Substitutions in a nanobody against a Pseudomonas ATP cone protein

The starting design is a nanobody that sits against a largely helical patch of an ATP cone domain-containing protein from Pseudomonas syringae group genomosp. 7. None of these binders has been made or assayed, so structures and outcomes alike are computed.

Target: FERVQLRELMVIKKTGRKVPFNRDKLVRSFEVALRKRPVERDRIERAVSGIVRRLESSGETEISCEQIGLQVLEAMKSLDDVGFVRYAS

Starting nanobody: EVQLVESGGGVVQPGGSLRLSCAASGSSFSESTFAWYRQAPGKQRELVALITADRFILSADSVKGRFTISRVNAKDTVYLQMNSLRPEDTALYYCYMYLKEGDEGSDYWGQGTLVTVSS

Predicted complex (target, then binder):
């Protein structure tokens, strides 16, 4: 039996269009919200990897951009409370 | 230069109410996100509530149902209505403004207004 492999996760945009999940875009979202904040790059990488792991273990092949945003907000709450407000903007 | 001036803090008994105001001077009020943070002595600062330019609101679970953030763009003012106050709400309350411009942004902080809830 085929085990769940790293499959292409699709992100459903608000327009309904589907695009491949891009880890680098997720990292960029954290970097923008955390610019000039005292948060180490290693913490950002761990937060991104945690989100990716949760998405991969869910077995879902599609996720909305809103659901990804909620994952980022949750992670941001632990990283920096100013970064949290910036991301919600 | 943007300046944020908080007012409305004071001493109140448990169960009481206060309304905090944050007057913003300078440009870009209508395009900015505002938040209230608080810091009690010996504790870490925490987010209380935020309101975005398009009026999306989030509040901390500890204040939901009791505190309401609002904004009046015509007055360049953000409010925090605080009802059913508890001793644990005692803190210095700060207004925060964030103006997002592409991948850049500007942060502004007020000096804070003190709220004391005691019998």
């Amino acid at each position: 039996f085929e085990r769940v492999q790293l499959r292409e996760l699709m992100v459903i945009k608000k327009t309904g269009r589907k695009v491949p999940f891009n880890r680098d875009k997720l990292v960029r979202s954290f970097e923008v919200a955390l610019r000039k904040r005292p948060v180490e790059r290693d913490r950002i990488e761990r937060a991104v990897s945690g989100i990716v792991r949760r998405l991969e273990s869910s077995g879902e092949t599609e996720i909305s951009c809103e659901q990804i945003g909620l994952q980022v907000l949750e992670a941001m709450k632990s990283l920096d409370d100013v970064g949290f407000v910036r991301y919600a903007s | 230069e943007v300046q944020l001036v908080e007012s409305g803090g004071g001493v109140v008994q448990p169960g009481g109410s206060l309304r905090l105001s944050c007057a913003a001077s300078g440009s870009s009020f209508s395009e900015s996100t505002f938040a209230w943070y608080r810091q009690a002595p010996g504790k870490q600062r925490e987010l209380v509530a935020l309101i975005t330019a398009d009026r999306f609101i989030l509040s901390a679970d500890s204040v939901k149902g009791r505190f309401t953030i609002s904004r009046v763009n015509a007055k360049d003012t953000v409010y925090l209505q605080m009802n059913s106050l508890r001793p644990e709400d005692t803190a210095l309350y700060y207004c925060y403004m964030y103006l997002k411009e592409g991948d850049e942004g500007s942060d502004y902080w007020g000096q804070g207004t003190l709220v004391t809830v005691s019998s």

Numbering runs sequentially along each chain, without an antibody scheme. The binder's Ala35, Tyr37, Leu47, Leu50, Leu58, Tyr96 and Trp109 cover a hydrophobic ridge formed by target Val82, Phe84 and Val85. Beside it, Asp103, Glu104 and Asp107 of the binder's CDR3 pair with target Arg28, Arg35 and Arg86, respectively. Each mutant is built on the best design so far, called the parent, and compared with it.

The first mutant is S28I/D103E. Ser28 in CDR1 has no steady contact, while Asp103 pairs with target Arg28, rests on Val32 and makes a backbone hydrogen bond to Arg35. Our model suggests that recognition is essentially unaffected, so the parent stays. The longer Glu103 loses the hydrogen bond but keeps the other contacts, which may be enough.

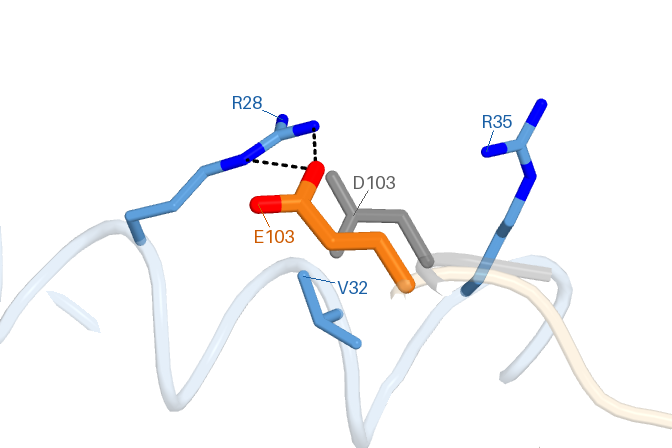
D103E beside target Arg28, Val32 and Arg35, with the old side chain gray, the new one orange and target residues blue. Dashes in these pictures mark polar contacts in a single prediction; the description keeps to bonds found in a majority of the models.

A35F/Y98H/K100Y/D103I replaces Asp103 along with Ala35, which touches target Val85, Tyr98, which lies against target Arg86 and Ser89, and Lys100, which grazes that serine. Relative to the parent, the predicted association is far weaker. No reliable pose emerges, though a phenylalanine plausibly crowds the space an alanine filled.

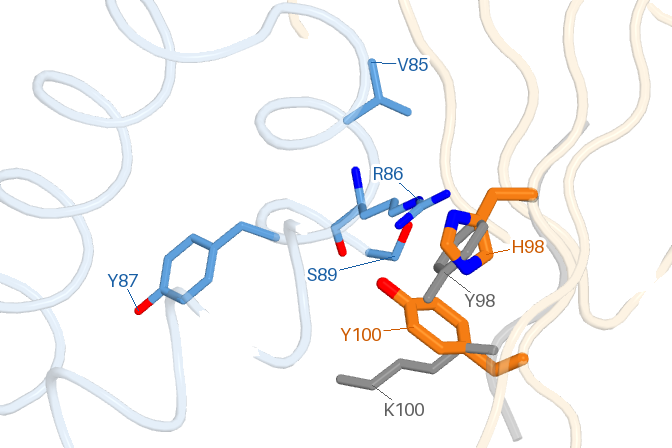
K100Y and Y98H overlaid on the parent's pose, near target Arg86 and Ser89.

Y98D/D103W changes the CDR3 ring lying on target Arg86 and the acid paired with target Arg28. The modelled interface is likely much worse than the parent's, and the binder cannot be placed with confidence. An aspartate could in principle pair with arginine, but it lacks tyrosine's reach and flat packing surface.

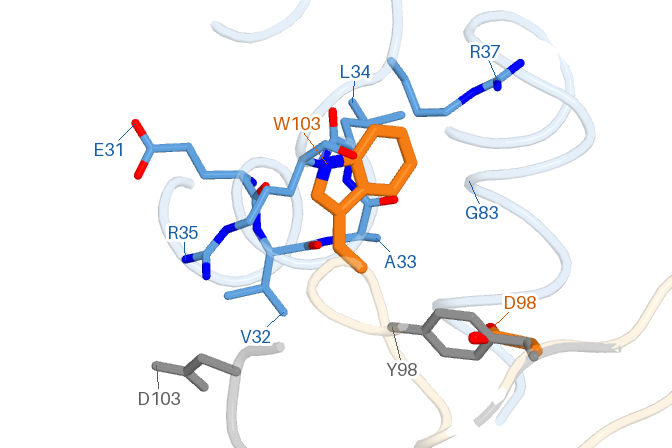
D103W and Y98D overlaid on the parent's pose, with target Val32, Arg35 and Arg37.

Consider T33A/L50I, where Thr33 hydrogen bonds to target Ser89 and Leu50 nestles among target Phe84, Val85 and Ala88. Predicted binding worsens sharply, with no dependable pose. Losing the hydroxyl, or moving a side-chain branch closer to the backbone, may spoil a close fit.

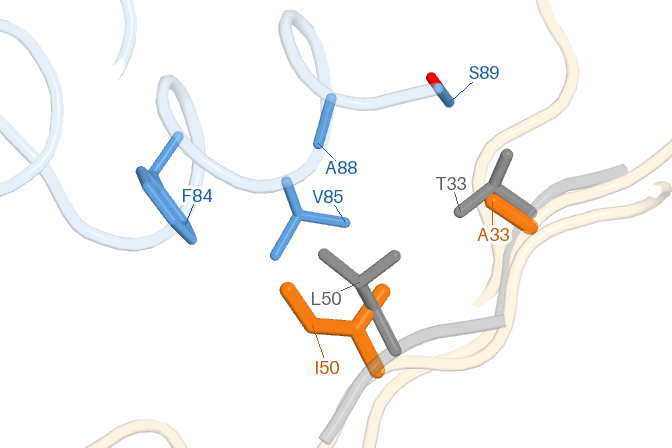
L50I and T33A beside target Phe84, Val85, Ala88 and Ser89.

A35S/L50R/Y98L/E104I alters Ala35 and Leu50 on the ridge, Tyr98 beside it, and the glutamate paired with target Arg35. The computed verdict is worse binding, in a different pose. Arg50 now pairs with target Glu31, Leu98 meets target Arg28, Ile104 reaches target Lys25, Leu26 and Ile68, and Ser35 has no steady partner. Making the ridge-facing surface polar probably disfavors the original site.

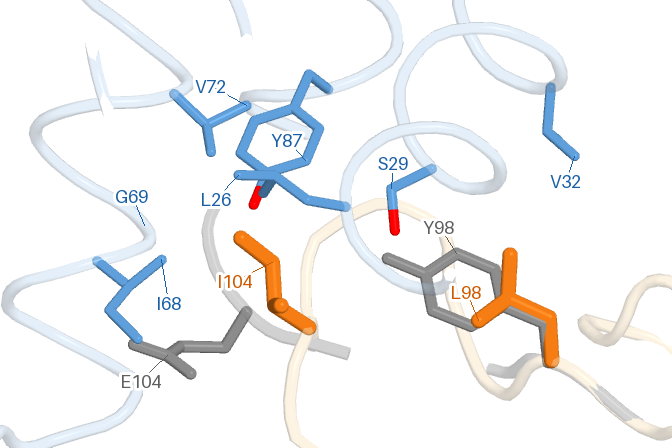
E104I and Y98L with the parent overlaid on the new pose, near target Leu26, Val32 and Ile68.

In A35L/L58W/Y98F/K100N, the old residues touch target Val85, Phe84, Arg86 and, faintly, Ser89, respectively. Introducing these substitutions greatly lowers predicted affinity and leaves no trustworthy pose. Extra bulk at binder position 35 is again a suspect, though the lost tyrosine hydroxyl could also matter.

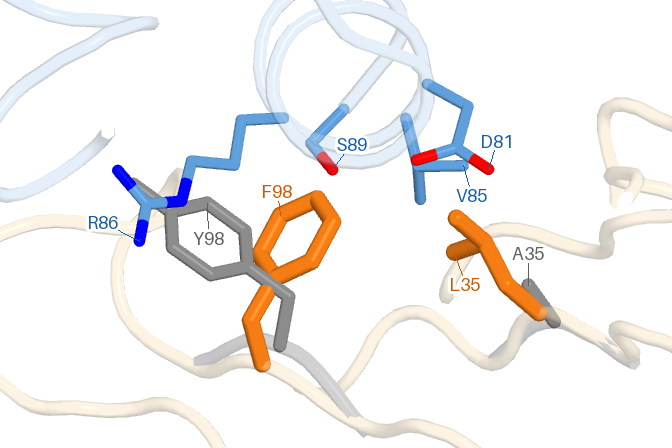
Y98F and A35L overlaid on the parent's pose, near target Val85 and Arg86.

Y96W/Y98R replaces Tyr96, which covers target Val82 and Val85, and Tyr98, against target Arg86. Our model suggests that this severely hinders recognition. Without a convincing pose, one can only infer that tryptophan is too large or that the new arginine repels the target's.

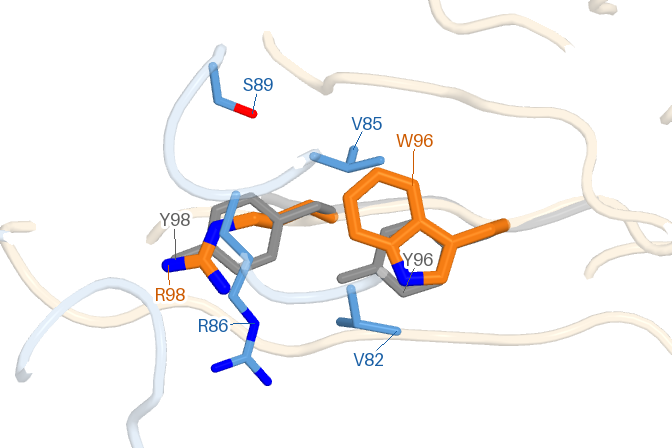
Y98R and Y96W overlaid on the parent's pose, near target Val82, Val85 and Arg86.

S28I/L58Y/D103E/E104R repeats the first pair and also changes Leu58, on target Phe84, and Glu104, paired with target Arg35. Relative to the parent, the predicted association strengthens, and all four substitutions carry forward. Tyr58 keeps the Phe84 contact and adds packing and a hydrogen bond to target Lys77. Target Asp81 trades its salt bridge with binder Arg45 for contacts with binder Leu47, and Glu103 holds only target Val32. Since the first pair was neutral and Arg104 faces a like charge, Tyr58 is the likeliest contributor, although it is not isolated.

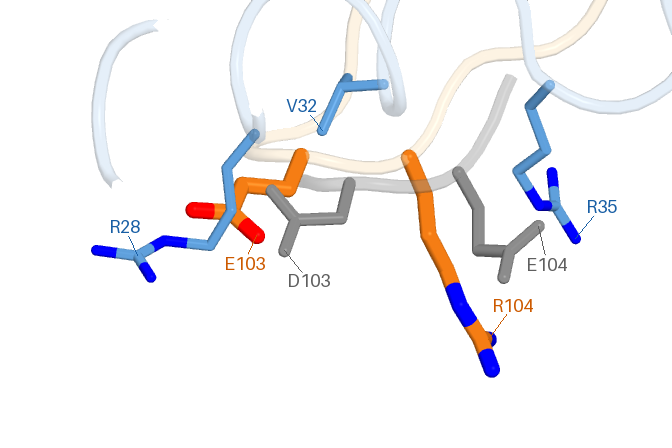
D103E and E104R beside target Arg28, Val32 and Arg35.

In T52S/K100Q/E103D/R104I, Thr52 brushes target Ala88 and Ser89, Lys100 brushes that same serine, Glu103 lies on target Val32, and Arg104 is near target Arg35. The modelled interface is likely far worse than the parent's. Asp103 swaps its packing for a backbone hydrogen bond to target Arg35, Ser52 and Gln100 make only glancing contact, and Ile104 makes no steady one. Binder Thr33 also loses its hydrogen bond to target Ser89. These losses may add up, but they hardly explain so large a drop.

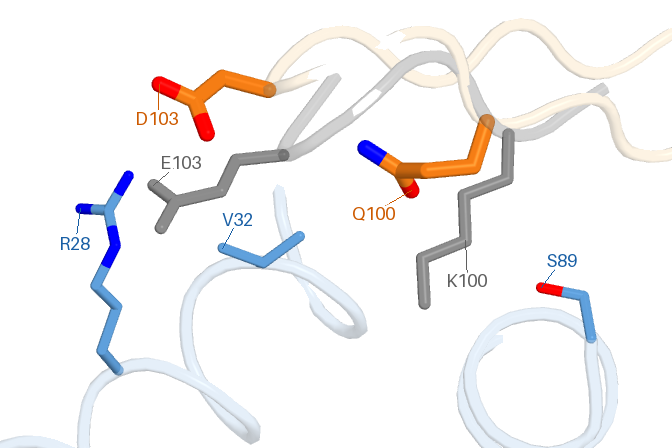
E103D and K100Q with target Arg28, Val32 and Ser89.

Now take T33N/T52S, which changes the threonine bonded to target Ser89 and the one skimming target Ala88. Binding is predicted to improve, and this becomes the parent. Asn33 hydrogen bonds to the target backbone at Val85 and Ala88, Ser52 settles against target Ala88, and binder Phe56 gains target Leu73 and Ala88. An amide plausibly suits the exposed backbone at the end of a helix, while the smaller serine may let CDR2 approach.

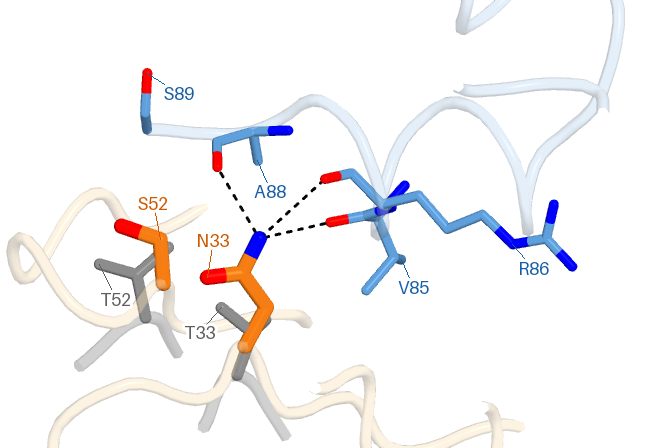
T33N and T52S beside target Val85, Arg86, Ala88 and Ser89.

A35L/L50E changes two residues that meet at target Val85, with Leu50 also touching target Phe84 and Ala88. The predicted verdict is much worse binding, with no settled pose. Crowding at binder position 35 and burying a charge against the ridge are both plausible causes.

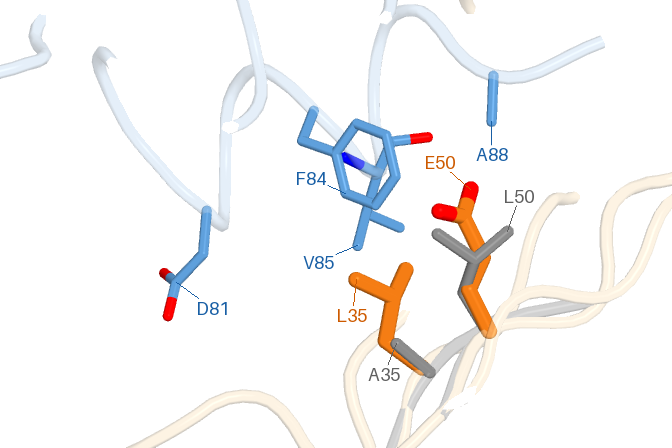
L50E and A35L overlaid on the parent's pose, near target Phe84, Val85 and Ala88.

Y58K/R104W replaces the ring lying on target Lys77 and Phe84 and the arginine near target Arg35. Introducing the pair lowers expected affinity steeply, and the binder's placement becomes uncertain. Lys58 would give up aromatic packing and put a positive charge beside the target's lysine, though the tryptophan may share the blame.

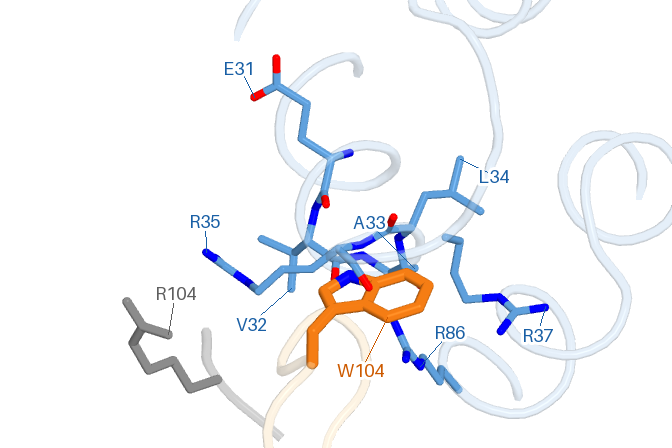
R104W overlaid on the parent's pose, near target Val32, Arg35 and Arg37.

Y58W/E103L changes that same ring along with Glu103, which in this parent contacts target Arg28, Val32 and Arg35. Our model suggests little effect on recognition, so the parent stays. Trp58 still covers target Lys77 and Phe84, while Leu103 only grazes target Val32. The salt bridge to target Arg28 looks dispensable, unless the larger ring offsets its loss.

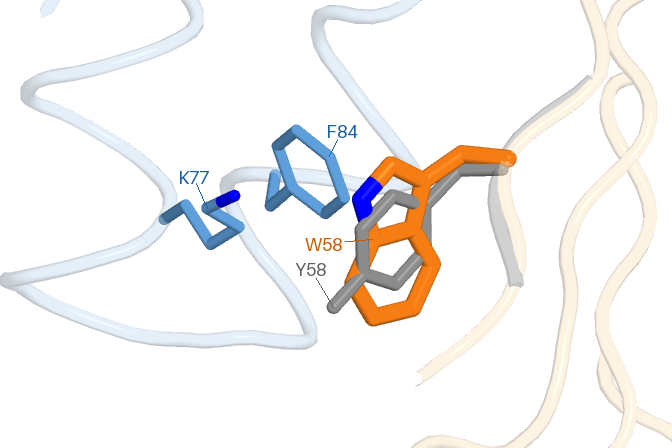
Y58W beside target Lys77 and Phe84.

Y98Q/R104D replaces the tyrosine on target Arg86 and reverses the charge near target Arg35. Relative to the parent, the computed association is far weaker, with no credible pose. An acid should suit that arginine, so suspicion falls mainly on losing the ring.

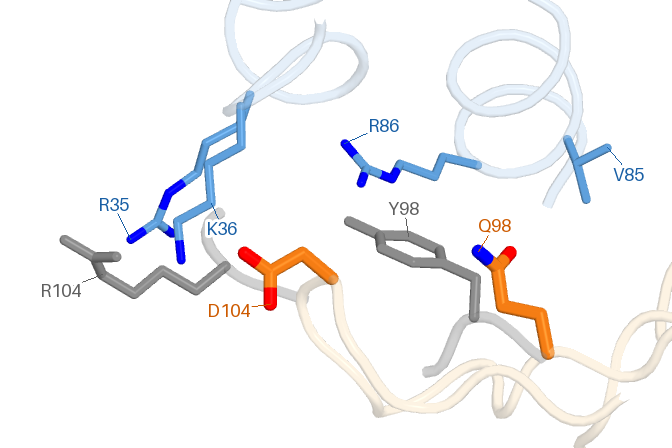
Y98Q and R104D with target Arg35, Val85 and Arg86.

In L99Y/R104T, Leu99 has no steady contact and Arg104 faces target Arg35. The modelled interface is likely better than the parent's, and both substitutions are kept. Tyr99 finds no steady partner either, and Thr104 just brushes the target's arginine. Binder Tyr37 gains a hydrogen bond to target Asp81, while some packing on target Val82 is lost. Relief of charge repulsion is a reasonable reading, but Tyr99 could also be shaping the loop.

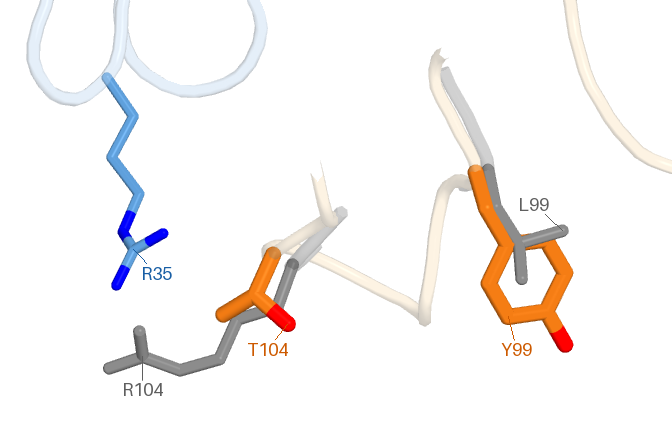
R104T and L99Y with target Arg35.

Consider S52T/F56W in CDR2, where Ser52 touches target Ala88 and Phe56 spans target Leu73, Ala88 and Ser89. This tends to worsen predicted binding. Both new residues hold only target Ala88, and binder Asn33 loses a hydrogen bond that the parent makes to the backbone of target Arg86. The added bulk may nudge the binder off the helix end.

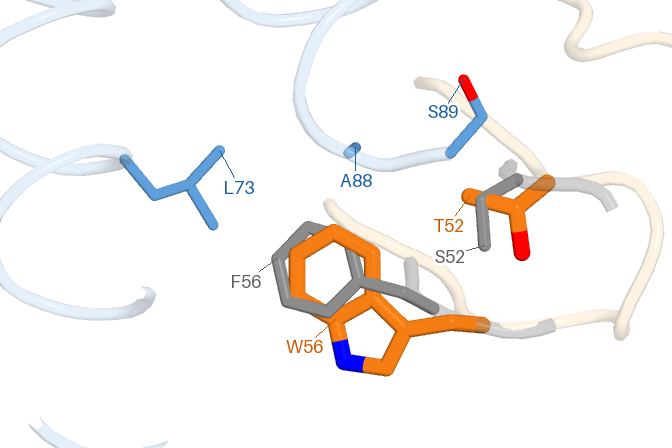
F56W and S52T beside target Leu73, Ala88 and Ser89.

F34L/D54S/F56W/Y58F changes Phe56 again, plus Tyr58 on target Lys77 and Phe84, and Phe34 and Asp54, which skim target Val85 and Ser89, respectively. The computed verdict is steady binding, so nothing carries forward. Leu34 has no steady contact, Ser54 bonds to the backbone of target Ser89, Trp56 reaches target Leu73 and Ala88, and Phe58 packs as tyrosine did. Tryptophan thus seems tolerable at binder position 56 in this company, and the Tyr58 hydroxyl looks optional.

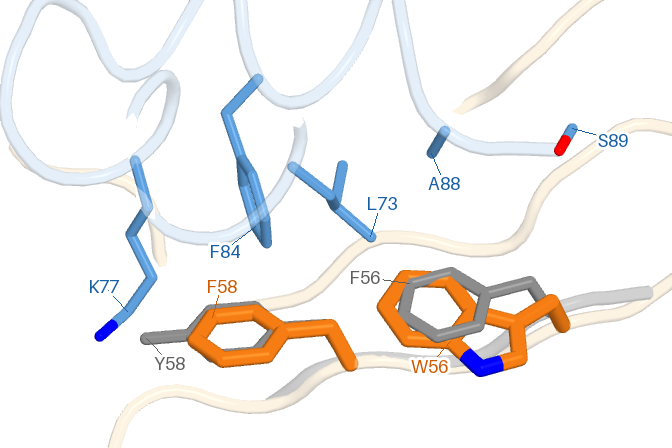
F56W and Y58F beside target Leu73, Lys77, Phe84 and Ala88.

N33F/Y96L replaces the amide bonded to the target backbone and the ring over target Val82 and Val85. Introducing them greatly lowers predicted affinity and leaves the pose unresolved. Phenylalanine cannot supply those hydrogen bonds and leucine covers less surface, so either could be responsible.

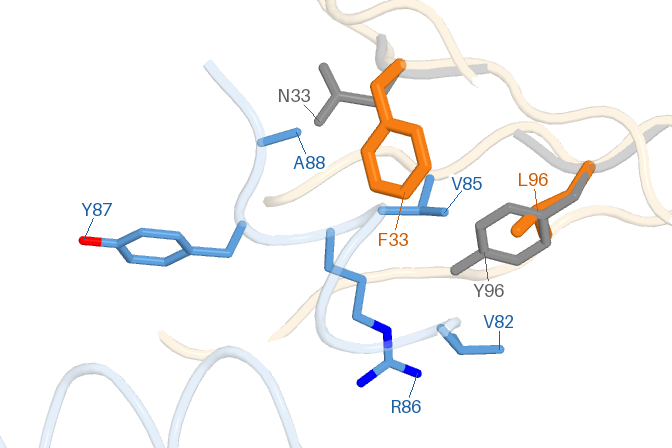
N33F and Y96L overlaid on the parent's pose, near target Val82, Val85 and Ala88.

In F34M/Y58F/E101K/E103D, Phe34 grazes target Val85, Tyr58 lies on target Lys77 and Phe84, Glu101 has no steady partner, and Glu103 meets target Arg28 and Val32. Our model suggests that recognition hardly changes, and the parent stays. Phe58 preserves the packing, Met34 and Lys101 make no steady contact, and Asp103 lacks the salt bridge, again implying that it matters little.

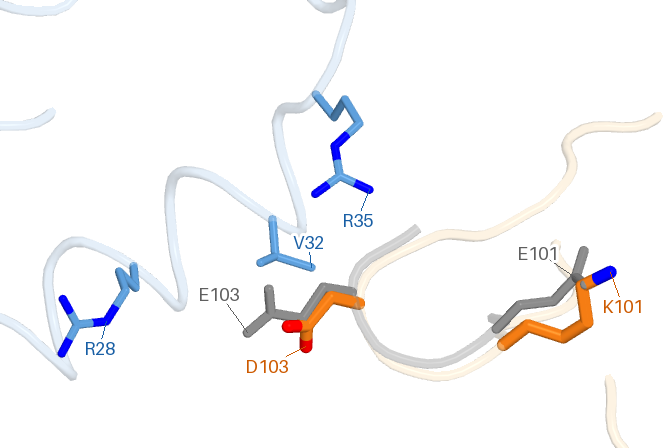
E103D and E101K with target Arg28, Val32 and Arg35.

The best design overall is therefore S28I/T33N/T52S/L58Y/L99Y/D103E/E104T. It has a confidently modelled interface and is predicted to bind far better than the start.

Final nanobody: EVQLVESGGGVVQPGGSLRLSCAASGSIFSESNFAWYRQAPGKQRELVALISADRFIYSADSVKGRFTISRVNAKDTVYLQMNSLRPEDTALYYCYMYYKEGETGSDYWGQGTLVTVSS

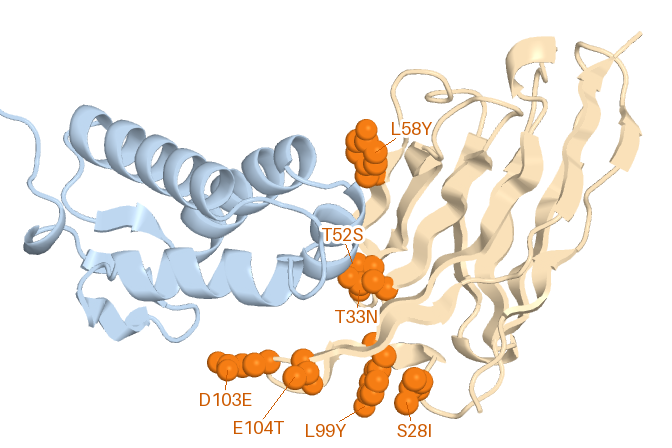
The final complex, with the target pale blue, the binder pale orange and side chains that differ from the start as orange spheres.

The predictions favor a snug hydrophobic cover over target Val82, Phe84, Val85 and Ala88. In the binder, that means a small Ala35, leucines at 47 and 50, and Tyr96, flanked by Tyr37 on target Asp81 and by Tyr98 and Asp107 on target Arg86. Every mutant altering binder position 35, 50, 96 or 98 fares worse, though none changes one of them alone.

Around that core, they favor binder Asn33 to hydrogen bond the helix end, a small Ser52 with Phe56 against target Ala88, and an aromatic ring at binder position 58 across target Lys77 and Phe84. Binder position 103 appears tolerant, and a small neutral threonine serves at 104 without a salt bridge. The things to avoid are extra bulk or charge against the ridge, losing the binder's hydrogen bonding at position 33, and replacing its Tyr96 or Tyr98.